An arginine standing on a strand, just ahead of a glycine-rich loop, is the landmark of this site on a ribosome-associated protein from Actinomycetes. The binder is an antibody Fv, numbered sequentially along each chain. All structures and outcomes here are computed, and none has been measured.

Target sequence: MGDDGGVKIRDPQPGALPEPEPVPIRDESIRLGQFLKLANLADDGVRARELVTAGDVLVNGRTETRRGRQLTRGDRVTVRGPGGAQSAVVG

Starting design: VH: EVKLVESGGGLVQPGGSLKLSCATSGFTFSNYAMYWVRQNSEKRLEWVAFIVDTGSVAFYADIVKGRFTISRDNAKNTLYLQMSRLKSEDTAMYYCTREALYAISARFFVFAFADWGQGTLVTVSA VL: DIQMTQTTSSLSASLGDRVTISCRASQDINSYLNWYQQKPDGTVKLLIFYASSLQSGVPSRFSGSGSGTDYSLTISNLEQEDIATYFCQQDYGRALTFGGGTKLEIL

Predicted complex (target, then binder):
């Protein structure tokens, strides 16, 4: 079968990096816009809204345009930025 | 086994319209952002348009903004480019490409055009 | 927009040679640079992403290097199948741009 199941993640460069610590949340879930701020992927709510509405935010490899999307532990949030993308995992 | 097959190119007069299609197979189309990239007669490659996996957001190169519309039908695994008010400088081979996201580290990712179709030729000539 | 310059438009070499193709950006692109191979039939493949990372299935004789504004693609032990045009592409800005290409011919 072909490689098909979402965003393709290539193996890391030689010398594997440690897995990042998840960004802990207090409750069972968190809204995407709040998590972007908590994880320092957006400086404030205005920036978080801009990123989400521009299609620059992925949740588990899929574009999410709703700031109110509920996230649970294990969800990966990726933000497109200048030159690449940065991710955080809900913990 | 990824396949991207463009079609719909041809000869068209300035001011005309044309709709390109890119039929895809071998991957879950709805999970991937897609691009149109063109190669002009001088062999220069130019990005044309980008659309996110859901189809909800699109971006365009300035030189085509307002004239071209990228769209996708995720049920039919097909990417489209509607071209209007065509100009001679739009003459090019048009490629559809699949964006892939590559991990450099656990937190850092980059993008590249992982798969390209064979292209479809658009010629705009009086 | 960020301009990408490949000053060598055409390059000739012999089988088994080592060749280096240069690419320069008009500003620092922090290694957000990809290399593509276009065969004479028009087929395009990704070779290198993030300046130096090798795409799956690409022979190890291909390598990428550089940082800042200056980048290179190196092909060691040149083979007949390497006849192609090679393009660099920056992925630093929203407006993605390509170099003009370097056509490689084998004597």
């Amino acid at each position: 079968m072909g490689d098909d199941g979402g965003v393709k993640i290539r193996d890391p460069q030689p010398g594997a990096l440690p897995e990042p610590e998840p960004v802990p949340i207090r409750d069972e879930s968190i809204r995407l816009g709040q998590f972007l701020k908590l994880a320092n992927l957006a400086d404030d709510g205005v920036r978080a809204r801009e990123l989400v509405t521009a299609g620059d935010v992925l949740v588990n490899g899929r574009t999410e345009t709703r700031r109110g999307r509920q996230l649970t532990r294990g969800d990966r949030v990726t933000v497109r930025g200048p030159g690449g993308a940065q991710s955080a995992v809900v913990g | 086994e990824v396949k991207l097959v463009e079609s719909g190119g041809g000869l068209v007069q300035p001011g005309g319209s044309l709709k390109l299609s890119c039929a895809t197979s071998g991957f879950t189309f709805s999970n991937y952002a897609m691009y149109w990239v063109r190669q002009n007669s001088e062999k220069r490659l130019e990005w044309v348009a980008f659309i996110v996996d859901t189809g909800s957001v699109a971006f365009y190169a300035d030189i085509v903004k307002g004239r071209f519309t990228i769209s996708r039908d995720n049920a039919k695994n097909t990417l489209y480019l509607q071209m209007s008010r065509l100009k001679s400088e739009d003459t090019a081979m048009y490629y559809c490409t699949r964006e892939a996201l590559y991990a450099i580290s656990a937190r850092f990712f980059v993008f590249a055009f992982a798969d390209w179709g064979q292209g479809t030729l658009v010629t705009v000539s009086a | 927009d960020i301009q990408m310059t490949q000053t060598t438009s055409s390059l000739s070499a012999s089988l088994g040679d080592r060749v280096t193709i240069s690419c320069r950006a008009s500003q620092d692109i922090n290694s957000y640079l990809n290399w593509y191979q276009q065969k004479p039939d028009g087929t395009v493949k990704l070779l290198i992403f993030y300046a130096s990372s090798l795409q799956s299935g690409v022979p190890s004789r291909f390598s990428g290097s550089g940082s800042g504004t200056d980048y290179s693609l190196t092909i060691s032990n040149l083979e007949q199948e390497d006849i192609a045009t090679y393009f660099c592409q920056q992925d630093y800005g929203r407006a993605l741009t390509f170099g003009g290409g370097t056509k490689l011919e084998i004597l």

That arginine, target Arg80, starts out paired with heavy-chain Glu99 and flanked by heavy-chain Phe50 and Phe111. CDR-H2 covers target Ala54 and Thr63, while CDR-H3 runs along target Ala85 to Ser87. Each trial makes a mutation in the parent, the best design so far.

Light-chain Ser53 to Asn is predicted to be tolerated. Neither side chain holds a steady contact with the target from this CDR-L2 position, so the parent stays.

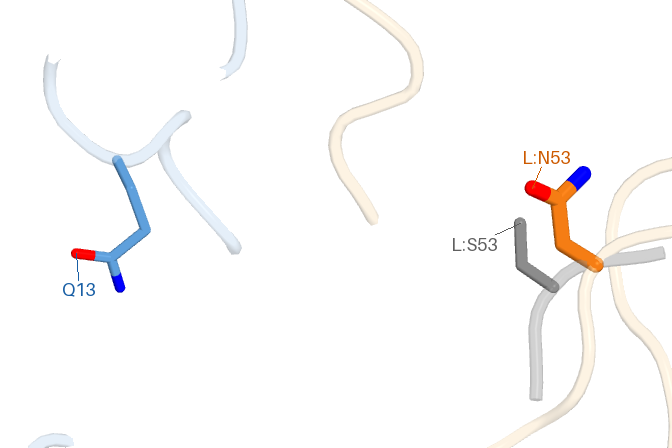
Light-chain Ser53 to Asn near target Gln13, with the old side chain gray, the new one orange and target residues blue. These views use one predicted model apiece and draw its polar contacts as dashes; the description keeps to bonds found in a majority of the models.

Heavy-chain Asn31 to Ser ranks level with the parent. In CDR-H1, asparagine hydrogen-bonds to target Arg62 and lies against it, whereas the shorter serine only grazes target Val7. The Arg62 contact therefore seems dispensable.

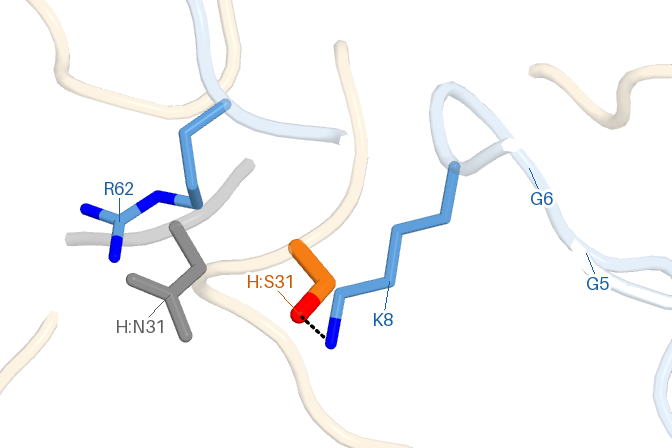
Heavy-chain Asn31 to Ser, with target Gly5, Gly6, Lys8 and Arg62.

Light-chain Leu54 to Ile leaves the ranking essentially unchanged. It rearranges a hydrophobic CDR-L2 side chain that makes no lasting target contact in either form.

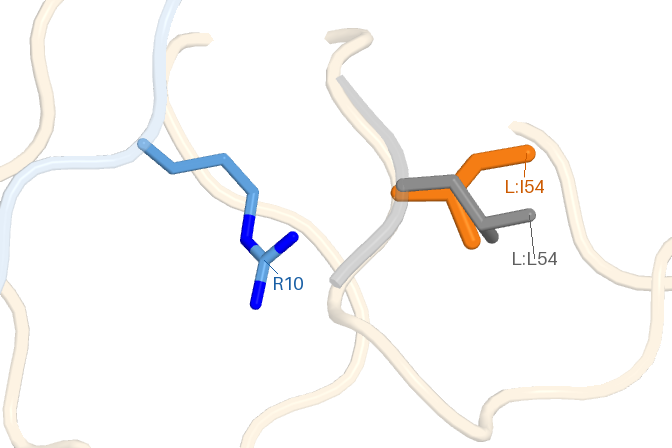
Light-chain Leu54 to Ile, with target Arg10.

Heavy-chain Ser56 to Lys is also predicted to be tolerated. Both residues just brush target Thr65 from CDR-H2, and the added charge finds no partner.

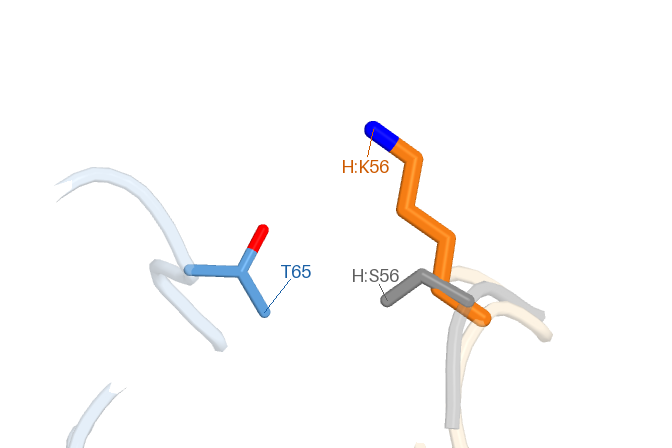
Heavy-chain Ser56 to Lys, with target Thr65.

With heavy-chain Glu99 to Gln, the design ranks about the same. The salt bridge from CDR-H3 to target Arg80 becomes a hydrogen bond, and heavy-chain Ala103 gains a backbone hydrogen bond with target Lys8. A neutral acceptor can apparently stand in for the acid, though the parent keeps glutamate.

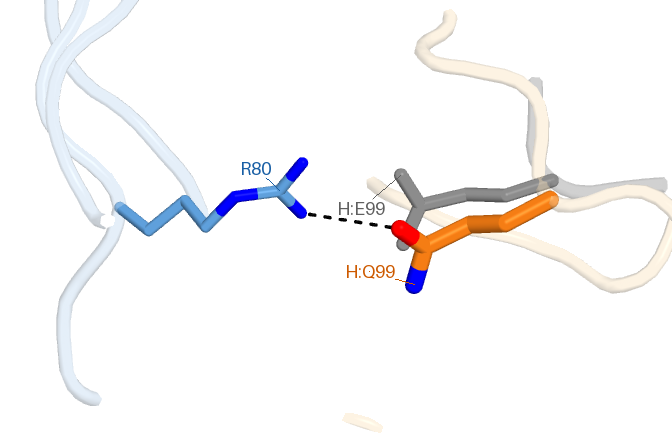
Heavy-chain Glu99 to Gln, with target Arg80.

Heavy-chain Phe109 to Tyr makes no clear difference to the ranking. Phenylalanine, in CDR-H3, rests on target Ile9 and Ser87 and shares a backbone hydrogen bond with target Ala85. Tyrosine keeps these, adds packing on Ala85 and hydrogen-bonds to target Arg76. Extra contacts alone do not guarantee a better design.

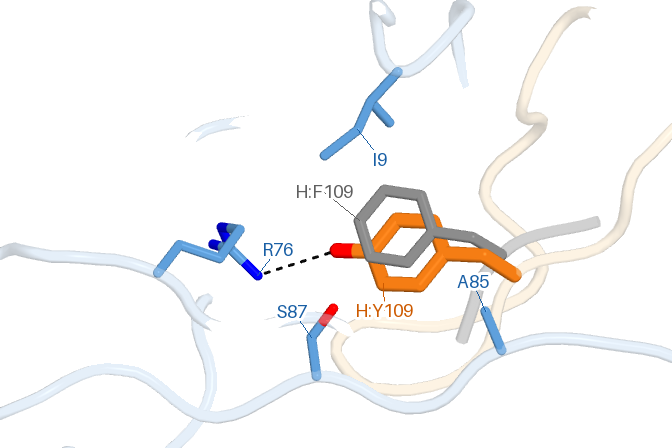
Heavy-chain Phe109 to Tyr, with target Ile9, Arg76, Ala85 and Ser87.

Heavy-chain Phe50 to Asp is predicted to be damaging and is discarded. The CDR-H2 ring lies against target Arg80, and with aspartate the complex cannot be modelled reliably. An acid might look a natural partner for arginine, but it probably cannot replace the broad aromatic surface, and it may crowd negative charge near heavy-chain Glu99.

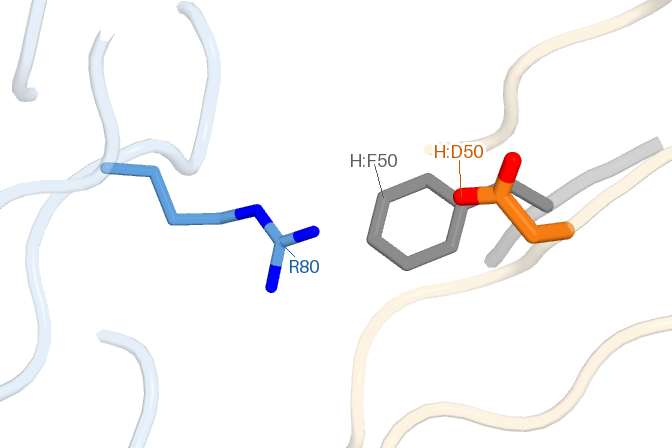
Heavy-chain Phe50 to Asp, with target Arg80.

Light-chain Tyr92 to Trp ranks alongside the parent. Both CDR-L3 rings cover target Gly83, and the tryptophan variant adds a backbone hydrogen bond to it. The binder shifts, bringing heavy-chain Ser30 to target Arg62 and heavy-chain Phe108 to target Gln86. The larger ring seems to fit without offering an advantage.

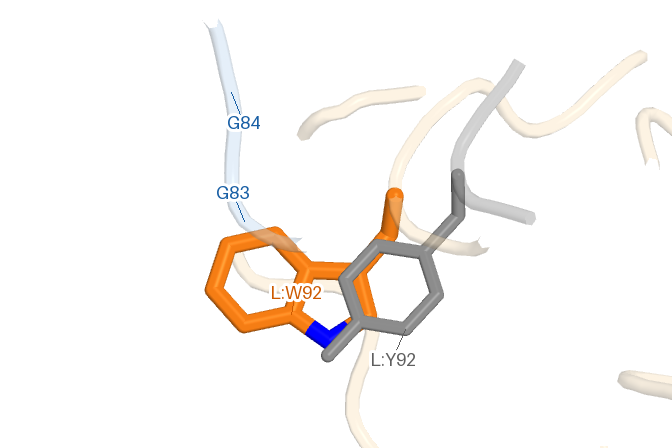
Light-chain Tyr92 to Trp, with target Gly83 and Gly84.

Heavy-chain Phe109 to Leu is predicted to be advantageous and becomes the parent. The backbone hydrogen bond with target Ala85 survives, while the side chain leaves target Ile9 and Ser87 for Ala85 and Gln86. Heavy-chain Phe108 also meets Gln86, heavy-chain Arg107 bonds to the backbone of target Ala39, and heavy-chain Ala106 loses target Pro20. A smaller aliphatic group may let the loop settle against this strand better than either aromatic ring does.

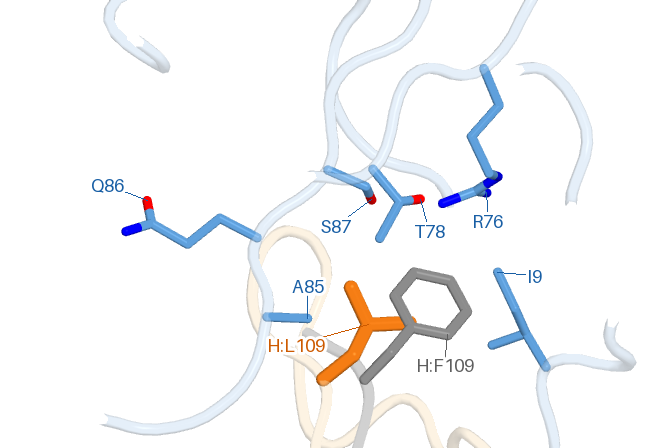
Heavy-chain Phe109 to Leu, with target Ile9, Arg76, Thr78 and Ala85 to Ser87.

Heavy-chain Leu101 to Met ranks better and is carried forward. From CDR-H3, leucine touches target Val7, whereas methionine reaches target Pro12 and Leu58 and its backbone hydrogen-bonds with target Asp11. As the binder repositions, heavy-chain Tyr32 meets Asp11 and the bond from heavy-chain Arg107 to target Ala39 disappears. The longer, unbranched side chain plausibly adapts better to this hydrophobic patch, although the shift makes the cause hard to isolate.

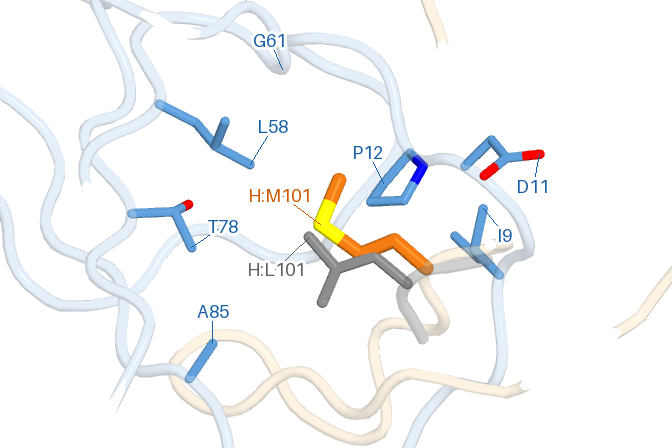
Heavy-chain Leu101 to Met, with target residues including Ile9, Asp11, Pro12 and Leu58.

Light-chain Tyr32 to Val is predicted to be advantageous, giving a new parent. In CDR-L1, tyrosine covers target Gly83 and Gly84 and hydrogen-bonds to the Gly83 backbone, while valine keeps only the packing on Gly83. These local losses do not explain the gain, but removing bulk may allow the accompanying shift in pose. Heavy-chain Tyr32 moves from target Asp11 to Asp3, and heavy-chain Arg98 loses its salt bridge with Asp11 and trades one like-charged target neighbor, Arg10, for another, Lys8.

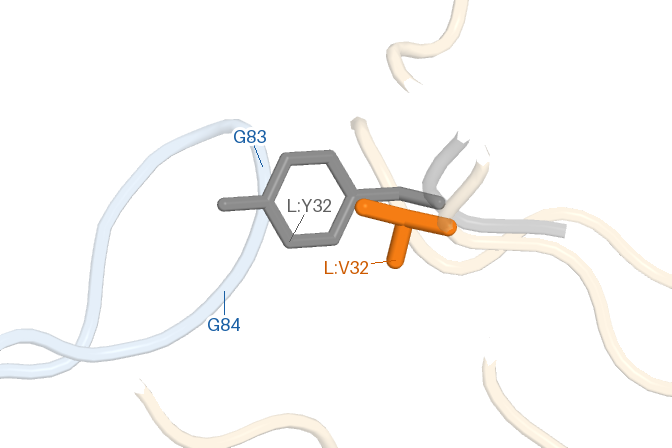
Light-chain Tyr32 to Val, with target Gly83 and Gly84.

Light-chain Ser53 to Asn, tried on this parent, again ranks about the same. Serine now skims target Arg10, and asparagine leans on target Lys8. Heavy-chain Ala106 gains target Pro18, while heavy-chain Tyr32 and Ala103 lose target Asp3 and Ile9 respectively. These exchanges may offset one another, and serine stays.

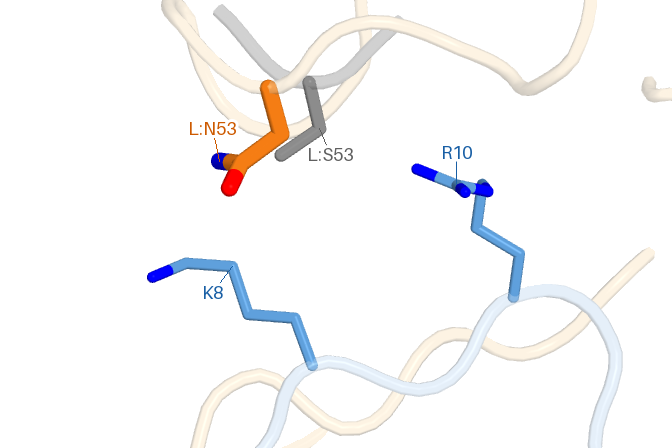
Light-chain Ser53 to Asn, with target Lys8 and Arg10.

For heavy-chain Ser56 to Thr, the prediction is neutral. Threonine, like serine and lysine, hardly reaches target Thr65, which suggests a permissive position at the rim. Elsewhere, heavy-chain Tyr32 stops packing against target Asp3 and heavy-chain Arg98 separates from target Lys8.

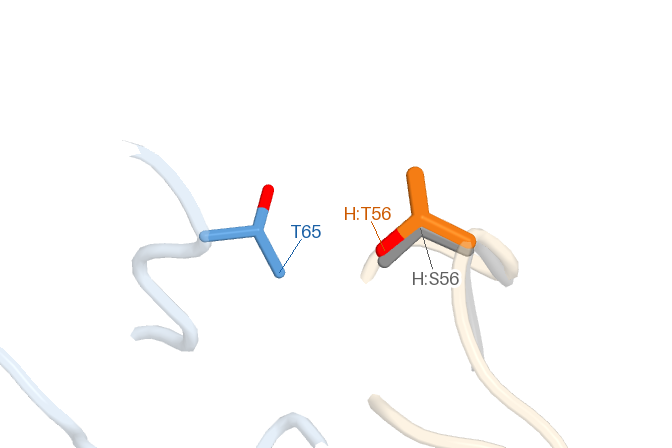
Heavy-chain Ser56 to Thr, with target Thr65.

Heavy-chain Glu99 to Arg ranks worse, so glutamate remains. The salt bridge with target Arg80 vanishes and the new arginine finds no stable partner. The binder moves, heavy-chain Phe50 comes off Arg80, heavy-chain Ala106 loses its bond to target Arg76, and heavy-chain Phe111 replaces Phe108 against target Gly84. Since glutamine is tolerated here, the likely problem is a bulky positive group that repels Arg80 and cannot accept its hydrogen bond.

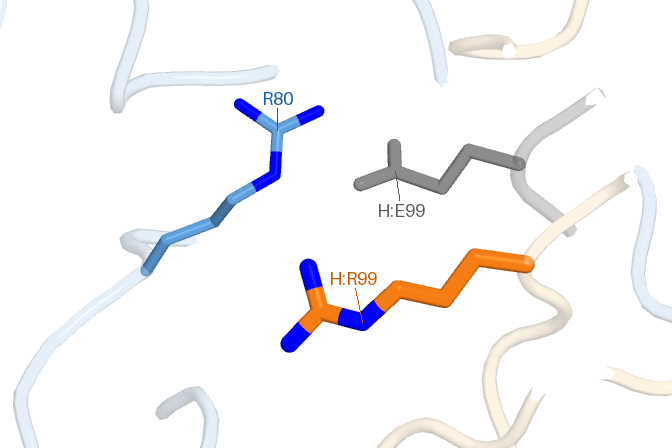
Heavy-chain Glu99 to Arg, with target Arg80.

Heavy-chain Asn31 to Arg is predicted to be tolerated. Asparagine's hydrogen bonds to target Arg62 and the target Asp4 backbone are lost, yet arginine still lies against Arg62 despite their like charges. Heavy-chain Tyr32 releases target Asp3, and heavy-chain Arg98 leaves target Lys8. Water may screen the repulsion here better than it can at position 99. The parent is unchanged.

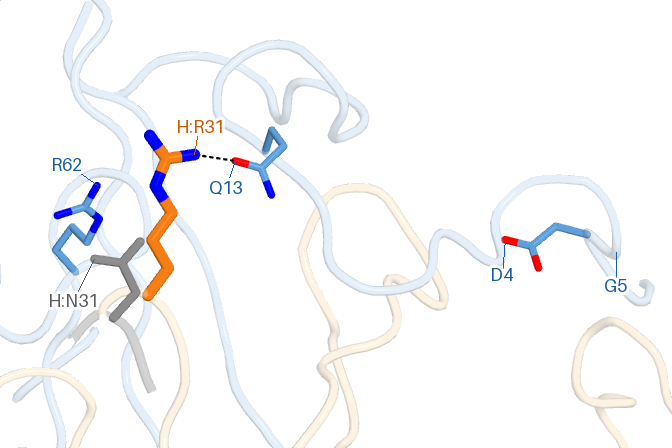
Heavy-chain Asn31 to Arg, with target Asp4, Gly5, Gln13 and Arg62.

Light-chain Asp91 to Ser ranks on a par with the parent and is not kept. The CDR-L3 aspartate only glances off target Gly84, and serine has no steady contact, so the charge seems to contribute little. Heavy-chain Ala106 picks up target Pro18, and heavy-chain Arg107 adds a bond to the target Ser87 backbone.

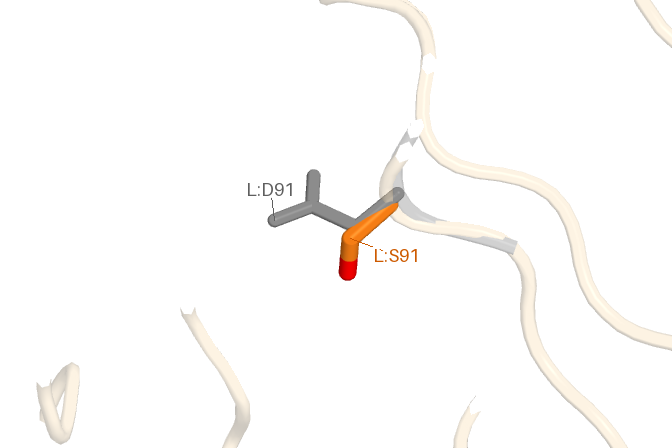
Light-chain Asp91 to Ser, with no target residue close enough to be drawn.

Heavy-chain Asp53 to Ser is predicted to be severely damaging. From CDR-H2, aspartate hydrogen-bonds to both the backbone and side chain of target Thr63, and with serine no trustworthy binding pose emerges. Serine is probably too short to reproduce that grip, and it lacks the charge that complements nearby target Arg62.

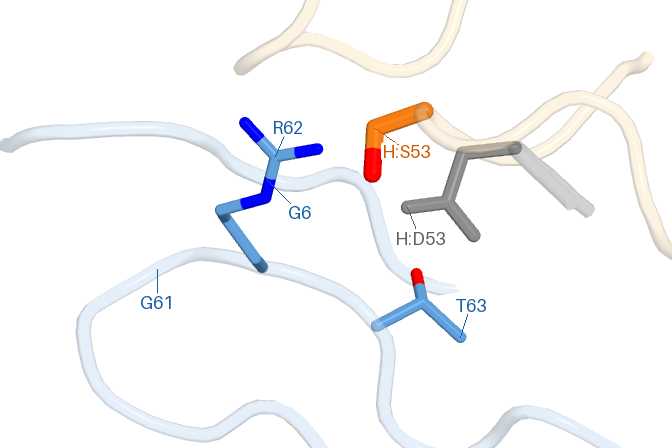
Heavy-chain Asp53 to Ser, with target Gly6, Gly61, Arg62 and Thr63.

The best design combines heavy-chain Phe109 to Leu, heavy-chain Leu101 to Met and light-chain Tyr32 to Val. It ranks far better than the start, and its interface is modelled with confidence.

Final design: VH: EVKLVESGGGLVQPGGSLKLSCATSGFTFSNYAMYWVRQNSEKRLEWVAFIVDTGSVAFYADIVKGRFTISRDNAKNTLYLQMSRLKSEDTAMYYCTREAMYAISARFLVFAFADWGQGTLVTVSA VL: DIQMTQTTSSLSASLGDRVTISCRASQDINSVLNWYQQKPDGTVKLLIFYASSLQSGVPSRFSGSGSGTDYSLTISNLEQEDIATYFCQQDYGRALTFGGGTKLEIL

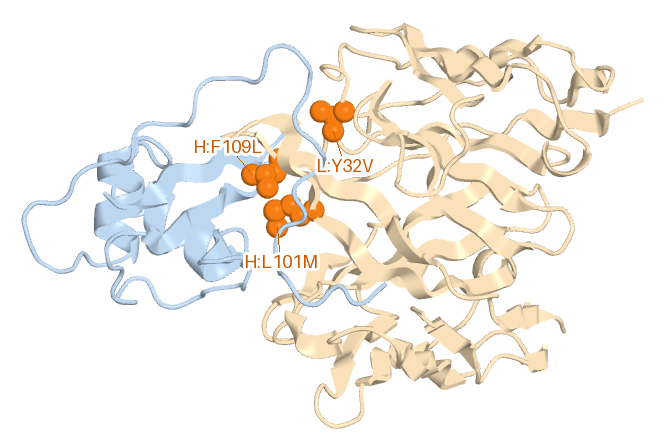
The whole final complex, with the target pale blue, the binder pale orange and side chains that differ from the start as orange spheres.

The predictions favor a binder anchored at target Thr63 and Arg80. Thr63 is served by the carboxylate of heavy-chain Asp53. Arg80 suits an aromatic ring at heavy-chain 50 and a hydrogen-bond acceptor, glutamate or glutamine, at heavy-chain 99. The changes to avoid are shortening Asp53 to serine, replacing that ring with an acid, and putting a positive charge at position 99.

Around these anchors, the predicted gains come from better-fitting hydrophobic side chains. Leucine at heavy-chain 109 lies on target Ala85, methionine at heavy-chain 101 ends up against target Val7 and Leu58, and a compact valine at light-chain 32 meets target Gly83. CDR-H3 also pairs its backbone with target Lys8, Ala85 and Ser87. Heavy-chain Val57 and Phe59 on target Ala54, and the salt bridge from light-chain Arg94 to target Asp56, appear in both the starting and final models but are untested. Heavy-chain 31 and 56 and light-chain 53, 54, 91 and 92 accept the substitutions tried without predicted benefit, so the models favor keeping the anchors and refining the hydrophobic fit beside them.